# Shaping a nanobody against ribosomal protein bS6

A tyrosine sits in a loop beside the β-sheet of our target, small ribosomal subunit protein bS6 from Bacillales Family X. Incertae Sedis. Around it lies a mixture of hydrophobic and charged side chains.

Here is the target: MRRYEVLFILRPDLGEEAVAEHRERLQEIIRAQGGEIEKVEDMGKRRLAYEIKKFREGIYTVIYFRGTPQTVKEVERVLGITEAIIRHLVVKHDDDAA

And here is our starting nanobody: EVQLVESGGGVVQPGGSLRLSCAASGFSSIYYPLYWYRQAAGIERELIAAIEPGGRIYYVDSVKGRFTISRDNSENTMYLQMNSLRAEDTGLYYCARPRRLNLFAVDPDSDYDSWGQGTLVTVSS

Co-folded model of the target and the binder:
């Protein structure tokens, strides 16, 4: 298993309960795909570098996890079809230089 | 080490074209958005184009239709094709990689953890 980070950005008009539900649901998906949650980071509402889906800000969450390519594939699939998520990115901890 | 190296700047006449390159090393650029900024004398750096890992592209209005950003993942290199250049396009052009925790965001204190040295574009007649 390898270490990954997933950033996802939620619509800024969501309440705290909806934000928490999205955060918990992604963690459940990671676990269901054989992954392990290492850390969840609430970065709060932040201004975007440019407009995304007509929003100029978004609610940022980063989840640090260990998983496999299958874990990542399912995470990316779910994030891509979730209406409330305006952008996402999975970063693999790159140890190719080592 | 993470490095970004810009090239392709030069002197052109109005209406001319240039192609800038941003060669990345020390990281796999496929996982990061990469940004082009420009800085004219006396003006703050301006974000002019971005390319996201999934291939989504942003342009500021002043360059839409004239500039084309692209990425060659096999060469770990980003490009900016600049057509129909104008005097106001004169400036130092930088490519940048955002900080991992601030992807897609503007943070006044430190949104980027790597910048190139810049390549100068002069449009004069």
């Amino acid at each position: 298993m390898r270490r990954y980070e997933v950033l996802f950005i939620l619509r800024p008009d969501l309440g705290e309960e909806a934000v928490a539900e999205h955060r918990e649901r992604l963690q459940e998906i990671i676990r269901a795909q054989g992954g392990e949650i290492e850390k969840v980071e609430d970065m709060g509402k932040r201004r975007l570098a440019y407009e995304i889906k007509k929003f100029r800000e978004g609610i940022y969450t980063v989840i640090y996890f260990r998983g496999t390519p299958q874990t990542v594939k399912e995470v990316e699939r779910v994030l891509g079809i979730t209406e409330a998520i305006i952008r996402h990115l999975v970063v693999k901890h790159d140890d190719d230089a080592a | 080490e993470v490095q970004l190296v810009e090239s392709g700047g030069g002197v052109v006449q109005p209406g001319g074209s240039l192609r800038l390159s941003c060669a990345a090393s020390g990281f796999s650029s496929i996982y990061y958005p990469l940004y082009w900024y420009r800085q004219a004398a006396g003006i703050e750096r301006e974000l002019i184009a971005a390319i996201e890992p999934g291939g989504r592209i942003y342009y500021v209005d002043s360059v839409k239709g004239r500039f084309t950003i692209s990425r060659d993942n096999s060469e770990n290199t980003m490009y900016l094709q600049m057509n129909s250049l104008r005097a106001e396009d004169t400036g130092l052009y930088y490519c940048a990689r955002p900080r991992r925790l601030n992807l897609f965001a503007v943070d006044p204190d430190s949104d980027y953890d790597s910048w190139g040295q810049g390549t100068l574009v002069t449009v004069s007649s």

Numbering runs sequentially along each chain, without an antibody scheme. That tyrosine is target Y50. The binder's CDR2 meets it and target R87, while CDR3 lies across the sheet and along target residues 46 to 50. No experiment stands behind the structures or binding outcomes we discuss; all are predictions.

Each round mutates the best binder so far, which we call the parent sequence.

## Round 1: Y31R/D113G

Y31, in CDR1, grazes target L89 and V91, while D113, in CDR3, has no lasting contact. The pair scores above the parent sequence and is kept. Neither new residue holds the target, but binder R100 gains a salt bridge to target E41 and a hydrogen bond to Y64, suggesting an indirect benefit.

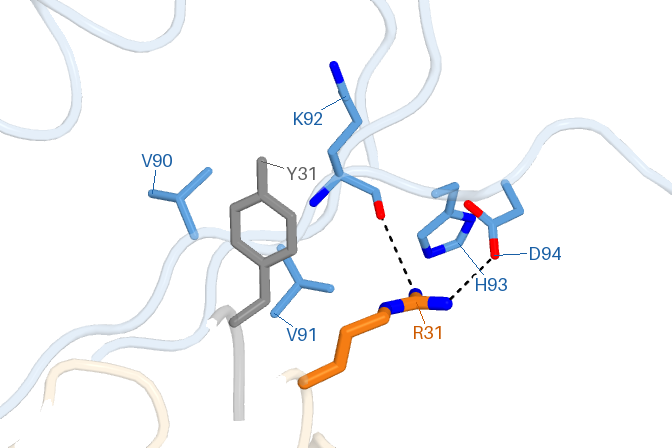
Y31R near target V91 and K92, with the old side chain gray, the new one orange and target residues blue. Only one of the repeated predictions is pictured each time, with dashes for its possible hydrogen bonds; the discussion ignores those that don't recur across predictions.

## Round 2: S29F/Y112G

Neither S29 in CDR1 nor Y112 in CDR3 steadily touches the target. These mutations are predicted to be beneficial, so we carry them forward. Both positions stay out of contact, yet binder Y35 and D107 now rest against target A49, perhaps because the loops settle differently.

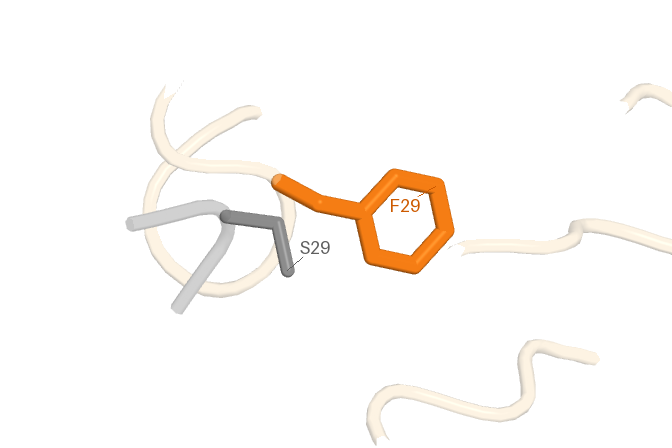
S29F, with no target residue close enough to draw.

## Round 3: I57T/F104S

I57, in CDR2, has no stable partner. F104, in CDR3, lies against target L89 and makes a backbone hydrogen bond to Y60. The variant comes out far behind in the prediction. Serine retains that bond, but the L89 contact goes, and binder A105 leaves target Y50. Lost packing may matter, though we cannot blame either mutation alone.

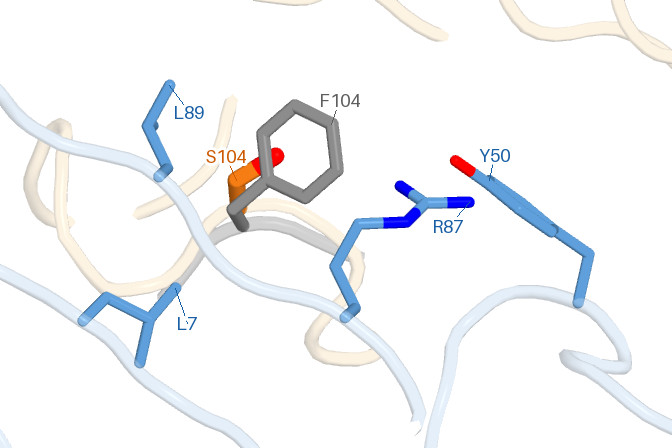
F104S among target L7, Y50, R87 and L89.

## Round 4: Y35F/D107R

Y35, in CDR1, touches target A49. So does D107, in CDR3, which also holds target R47 through a salt bridge and a backbone hydrogen bond. This pair is predicted to weaken binding greatly. F35 still touches A49, but R107 loses both bonds and probably repels R47.

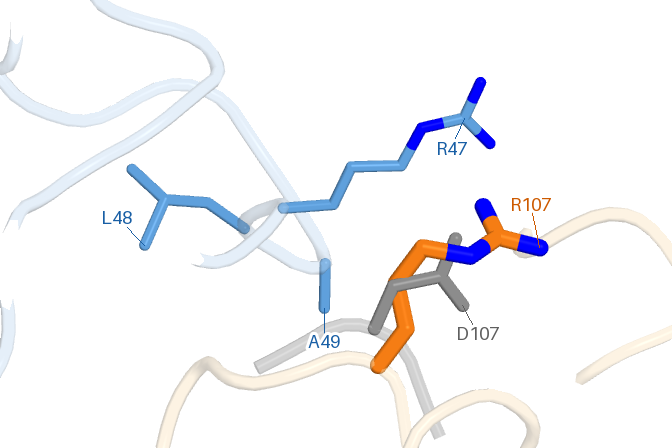
D107R beside target R47, L48 and A49.

## Round 5: F27T/Y58R

F27, in CDR1, makes no regular contact; Y58, in CDR2, leans on target Y50. The change is expected to hurt badly. R58 still reaches Y50, but brings another positive charge near target R87, a plausible cost.

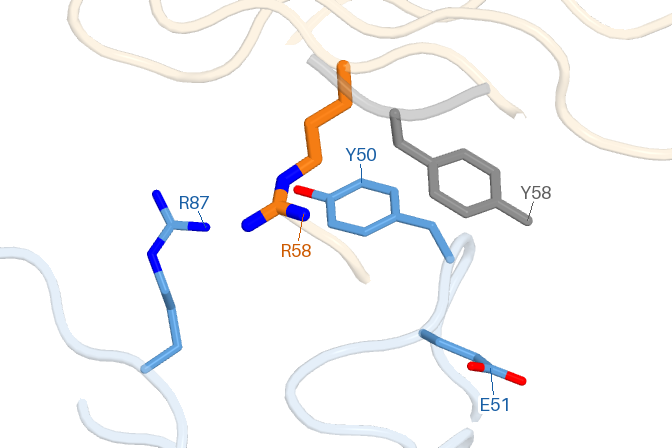
Y58R with target Y50, E51 and R87.

## Round 6: Y58E/D107N

Now the tyrosine against target Y50 becomes an acid, and the aspartate paired with target R47 becomes an amide. The result scores far below the parent sequence. E58 maintains contact and N107 retains the backbone bond, but the salt bridge and packing at 107 disappear. Those losses, or the missing aromatic ring, could explain it.

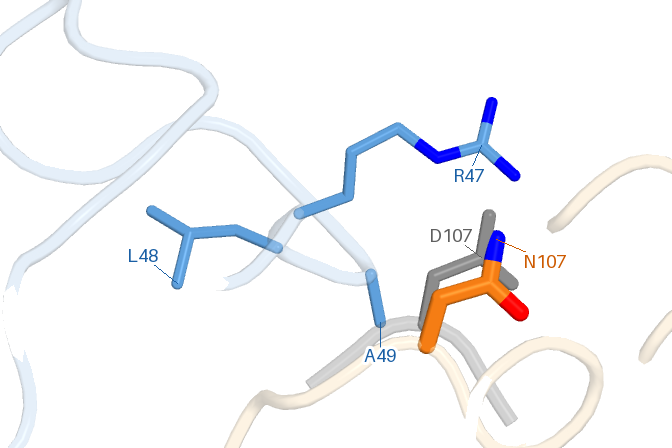
D107N alongside target R47, L48 and A49.

## Round 7: Y35L/E52I

Y35 sits against target A49, while E52, in CDR2, hydrogen-bonds to target Y50 and forms a salt bridge with R87. Replacing them is predicted to be strongly deleterious. No reliable binding arrangement emerges, so we can only note that isoleucine cannot supply either polar interaction.

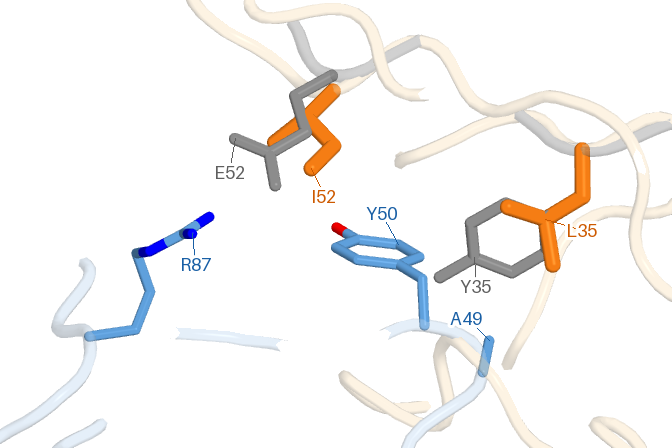
E52I/Y35L laid onto the parent sequence's pose, near target A49, Y50 and R87.

## Round 8: R56H/P108W

R56, in CDR2, lies against target R87 despite their like charges, and P108, in CDR3, brushes target A49. This variant comes out behind in the prediction. H56 preserves the packing, but W108 finds no stable partner, and binder Y35 and D107 both leave A49. That may outweigh any relief from repulsion.

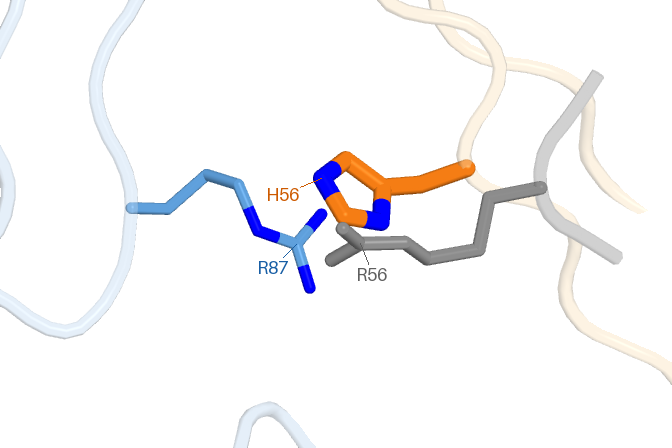
R56H next to target R87.

## Round 9: R31F/A105T

R31 only skims target V91 and K92. A105, in CDR3, touches target Y50 and bonds backbone to backbone with A49. The mutations are predicted to weaken binding sharply. F31 has no lasting contact. T105 retains the backbone bond and reaches target I52 and Y60, but loses Y50; perhaps its branched side chain fits poorly.

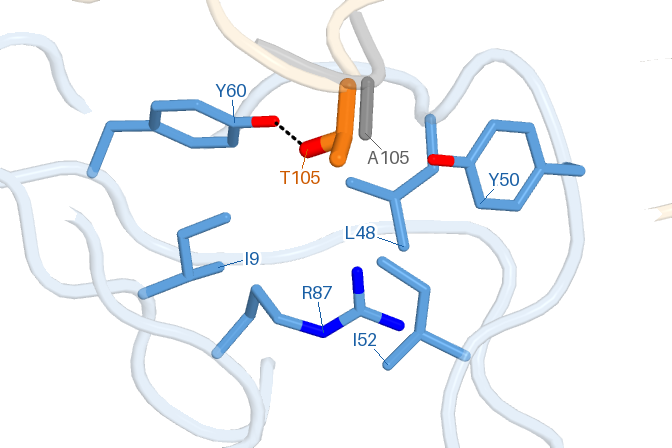
A105T among target Y50, I52 and Y60.

## Round 10: R56W/N102Y

R56 contacts target R87, while N102, in CDR3, hydrogen-bonds to target E5 and touches V62. The two aromatics score far below the parent sequence. W56 adds target Y50 and Y102 adds target M43 and Y64, although binder Y35 loses target A49. These contacts do not readily explain the drop.

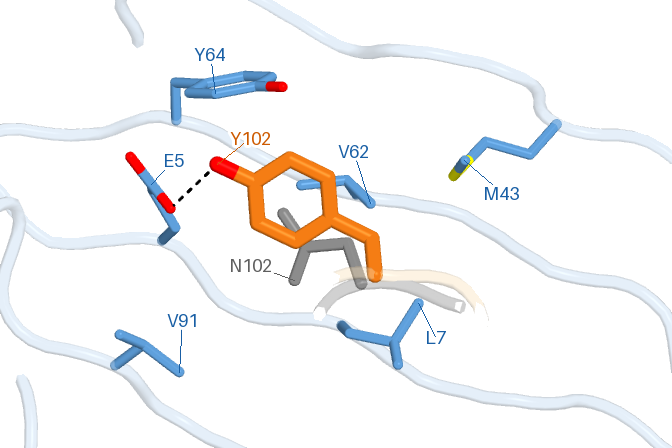
N102Y surrounded by target E5, M43, V62 and Y64.

## Round 11: R56T/G112S

We shorten the side chain facing target R87 and put serine at position 112, which has no regular contact. Together they are expected to hurt considerably. T56 hardly reaches R87, the binder shifts, and its N102 loses the hydrogen bond to target E5. Arginine's length may help seat the binder.

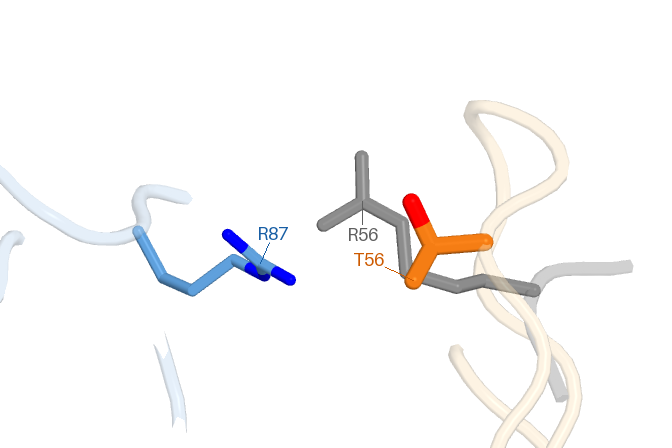
R56T opposite target R87.

## Round 12: Y32F/D107E

Y32, in CDR1, has no stable partner, while D107 grips target R47 and touches A49. This conservative pair comes out far behind in the prediction. The binder moves, and E107 loses its hold on the target. Since the charge is unchanged, side-chain length may matter here too.

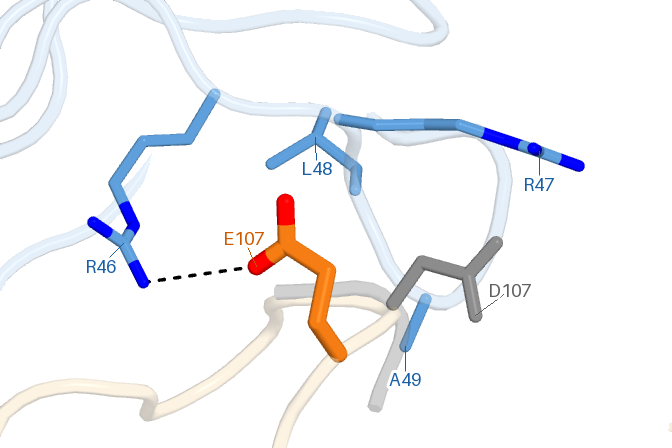
D107E near target R46, R47, L48 and A49.

## Round 13: E52Q/D111N

E52 engages target Y50 and R87, and D111, in CDR3, forms a salt bridge with target R46. Turning both acids into amides is predicted to be highly deleterious. The binder can no longer be placed with confidence. With shapes nearly preserved, lost charge at one or both positions is the likely cause.

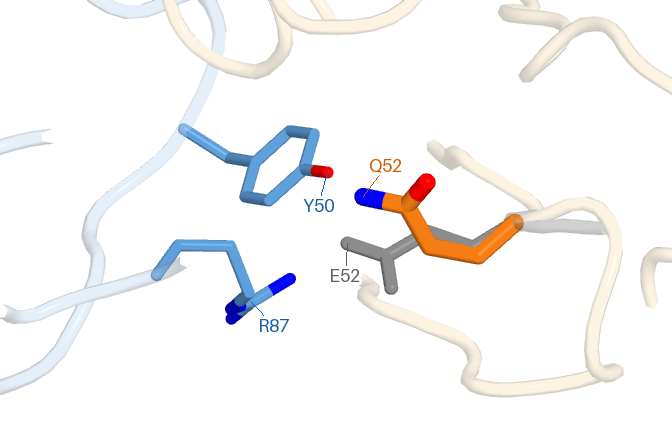
E52Q overlaid on the parent sequence's pose, beside target Y50 and R87.

## Round 14: R56T/R99S

Both arginines face like charges: R56 at target R87, and R99, in CDR3, near target R46. Their removal scores below the parent sequence. Again T56 scarcely meets R87 and the binder shifts, its N102 leaving target E5 and V62. Easing repulsion apparently does not compensate.

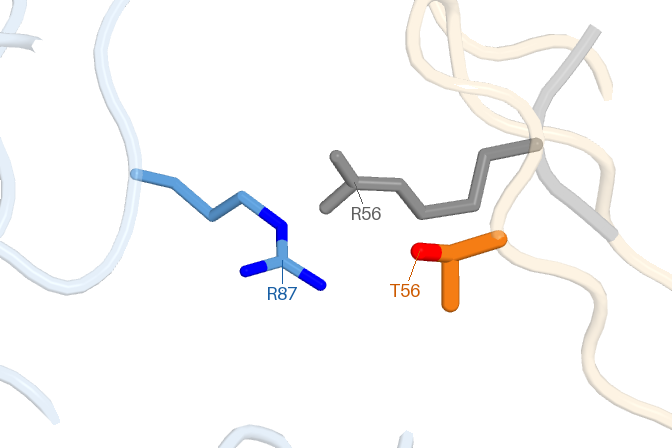
R56T facing target R87.

## Round 15: R31G/Y35H

Within CDR1, R31 lightly touches target V91 and K92, and Y35 rests on target A49. These mutations are predicted to weaken binding substantially. There is no dependable pose to inspect; glycine may loosen the loop, or histidine may substitute poorly for tyrosine.

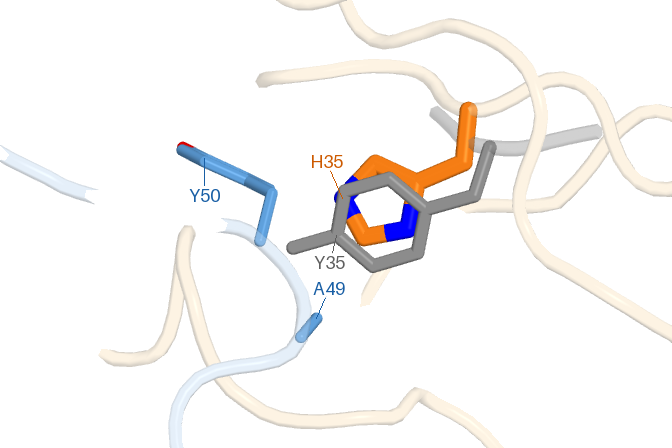
Y35H superimposed on the parent sequence's pose, near target A49 and Y50.

## Round 16: L101K/F104S

In CDR3, L101 lies against target V91, and F104 against target L89, with its backbone bonded to Y60. The pair is predicted to strengthen binding greatly, and we keep it. K101 has no lasting contact, while S104 retains the backbone bond and adds a hydrogen bond to target R87. Binder P53 now covers target L89, and binder R100 meets target M43.

F104S also appears in round 3, alongside I57T and without the R87 bond. Either I57T is costly there, or L101K helps here, perhaps by letting the loop reposition the serine.

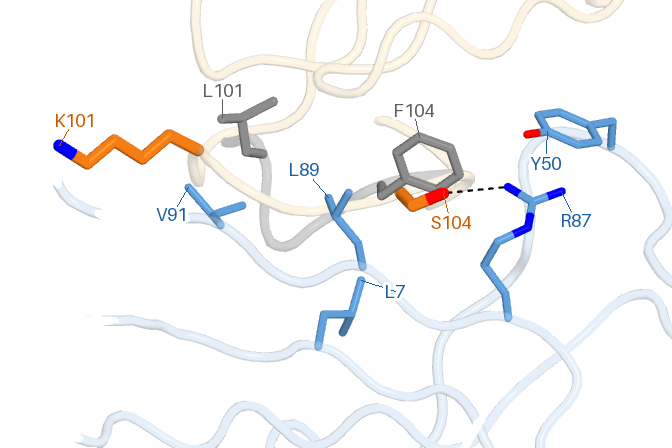
F104S/L101K with target L7, Y50, R87, L89 and V91.

## The design with S29F/Y31R/L101K/F104S/Y112G/D113G

Our best design combines rounds 1, 2 and 16. It scores far above the start, and its interface is predicted with confidence.

Its sequence is: EVQLVESGGGVVQPGGSLRLSCAASGFSFIRYPLYWYRQAAGIERELIAAIEPGGRIYYVDSVKGRFTISRDNSENTMYLQMNSLRAEDTGLYYCARPRRKNLSAVDPDSDGGSWGQGTLVTVSS

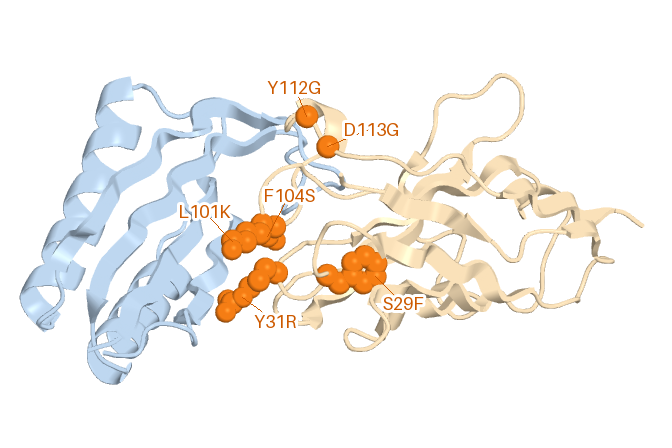
The whole final complex, with the target pale blue, the binder pale orange and side chains that differ from the start as orange spheres.

So what does this target want? The predictions favor acids facing its arginines: binder E52 at target R87, D107 at R47 and D111 at R46. They favor binder tyrosines 35 and 58 against target A49 and Y50, alanine at 105, and arginine at 56 despite its charge.

Across the sheet, they favor a largely polar CDR3, with binder R100, N102 and S104 bonding to target E41, E5 and R87, and binder L103 covering target M43. Backbone hydrogen bonds tie this loop to target R47, A49 and Y60.

Because mutations come in pairs, these individual preferences remain inferences. Still, the predictions argue against neutralizing those acids, lengthening 107, replacing 35, 56 or 58, or adding bulk at 102 and 105 simply to gain contacts.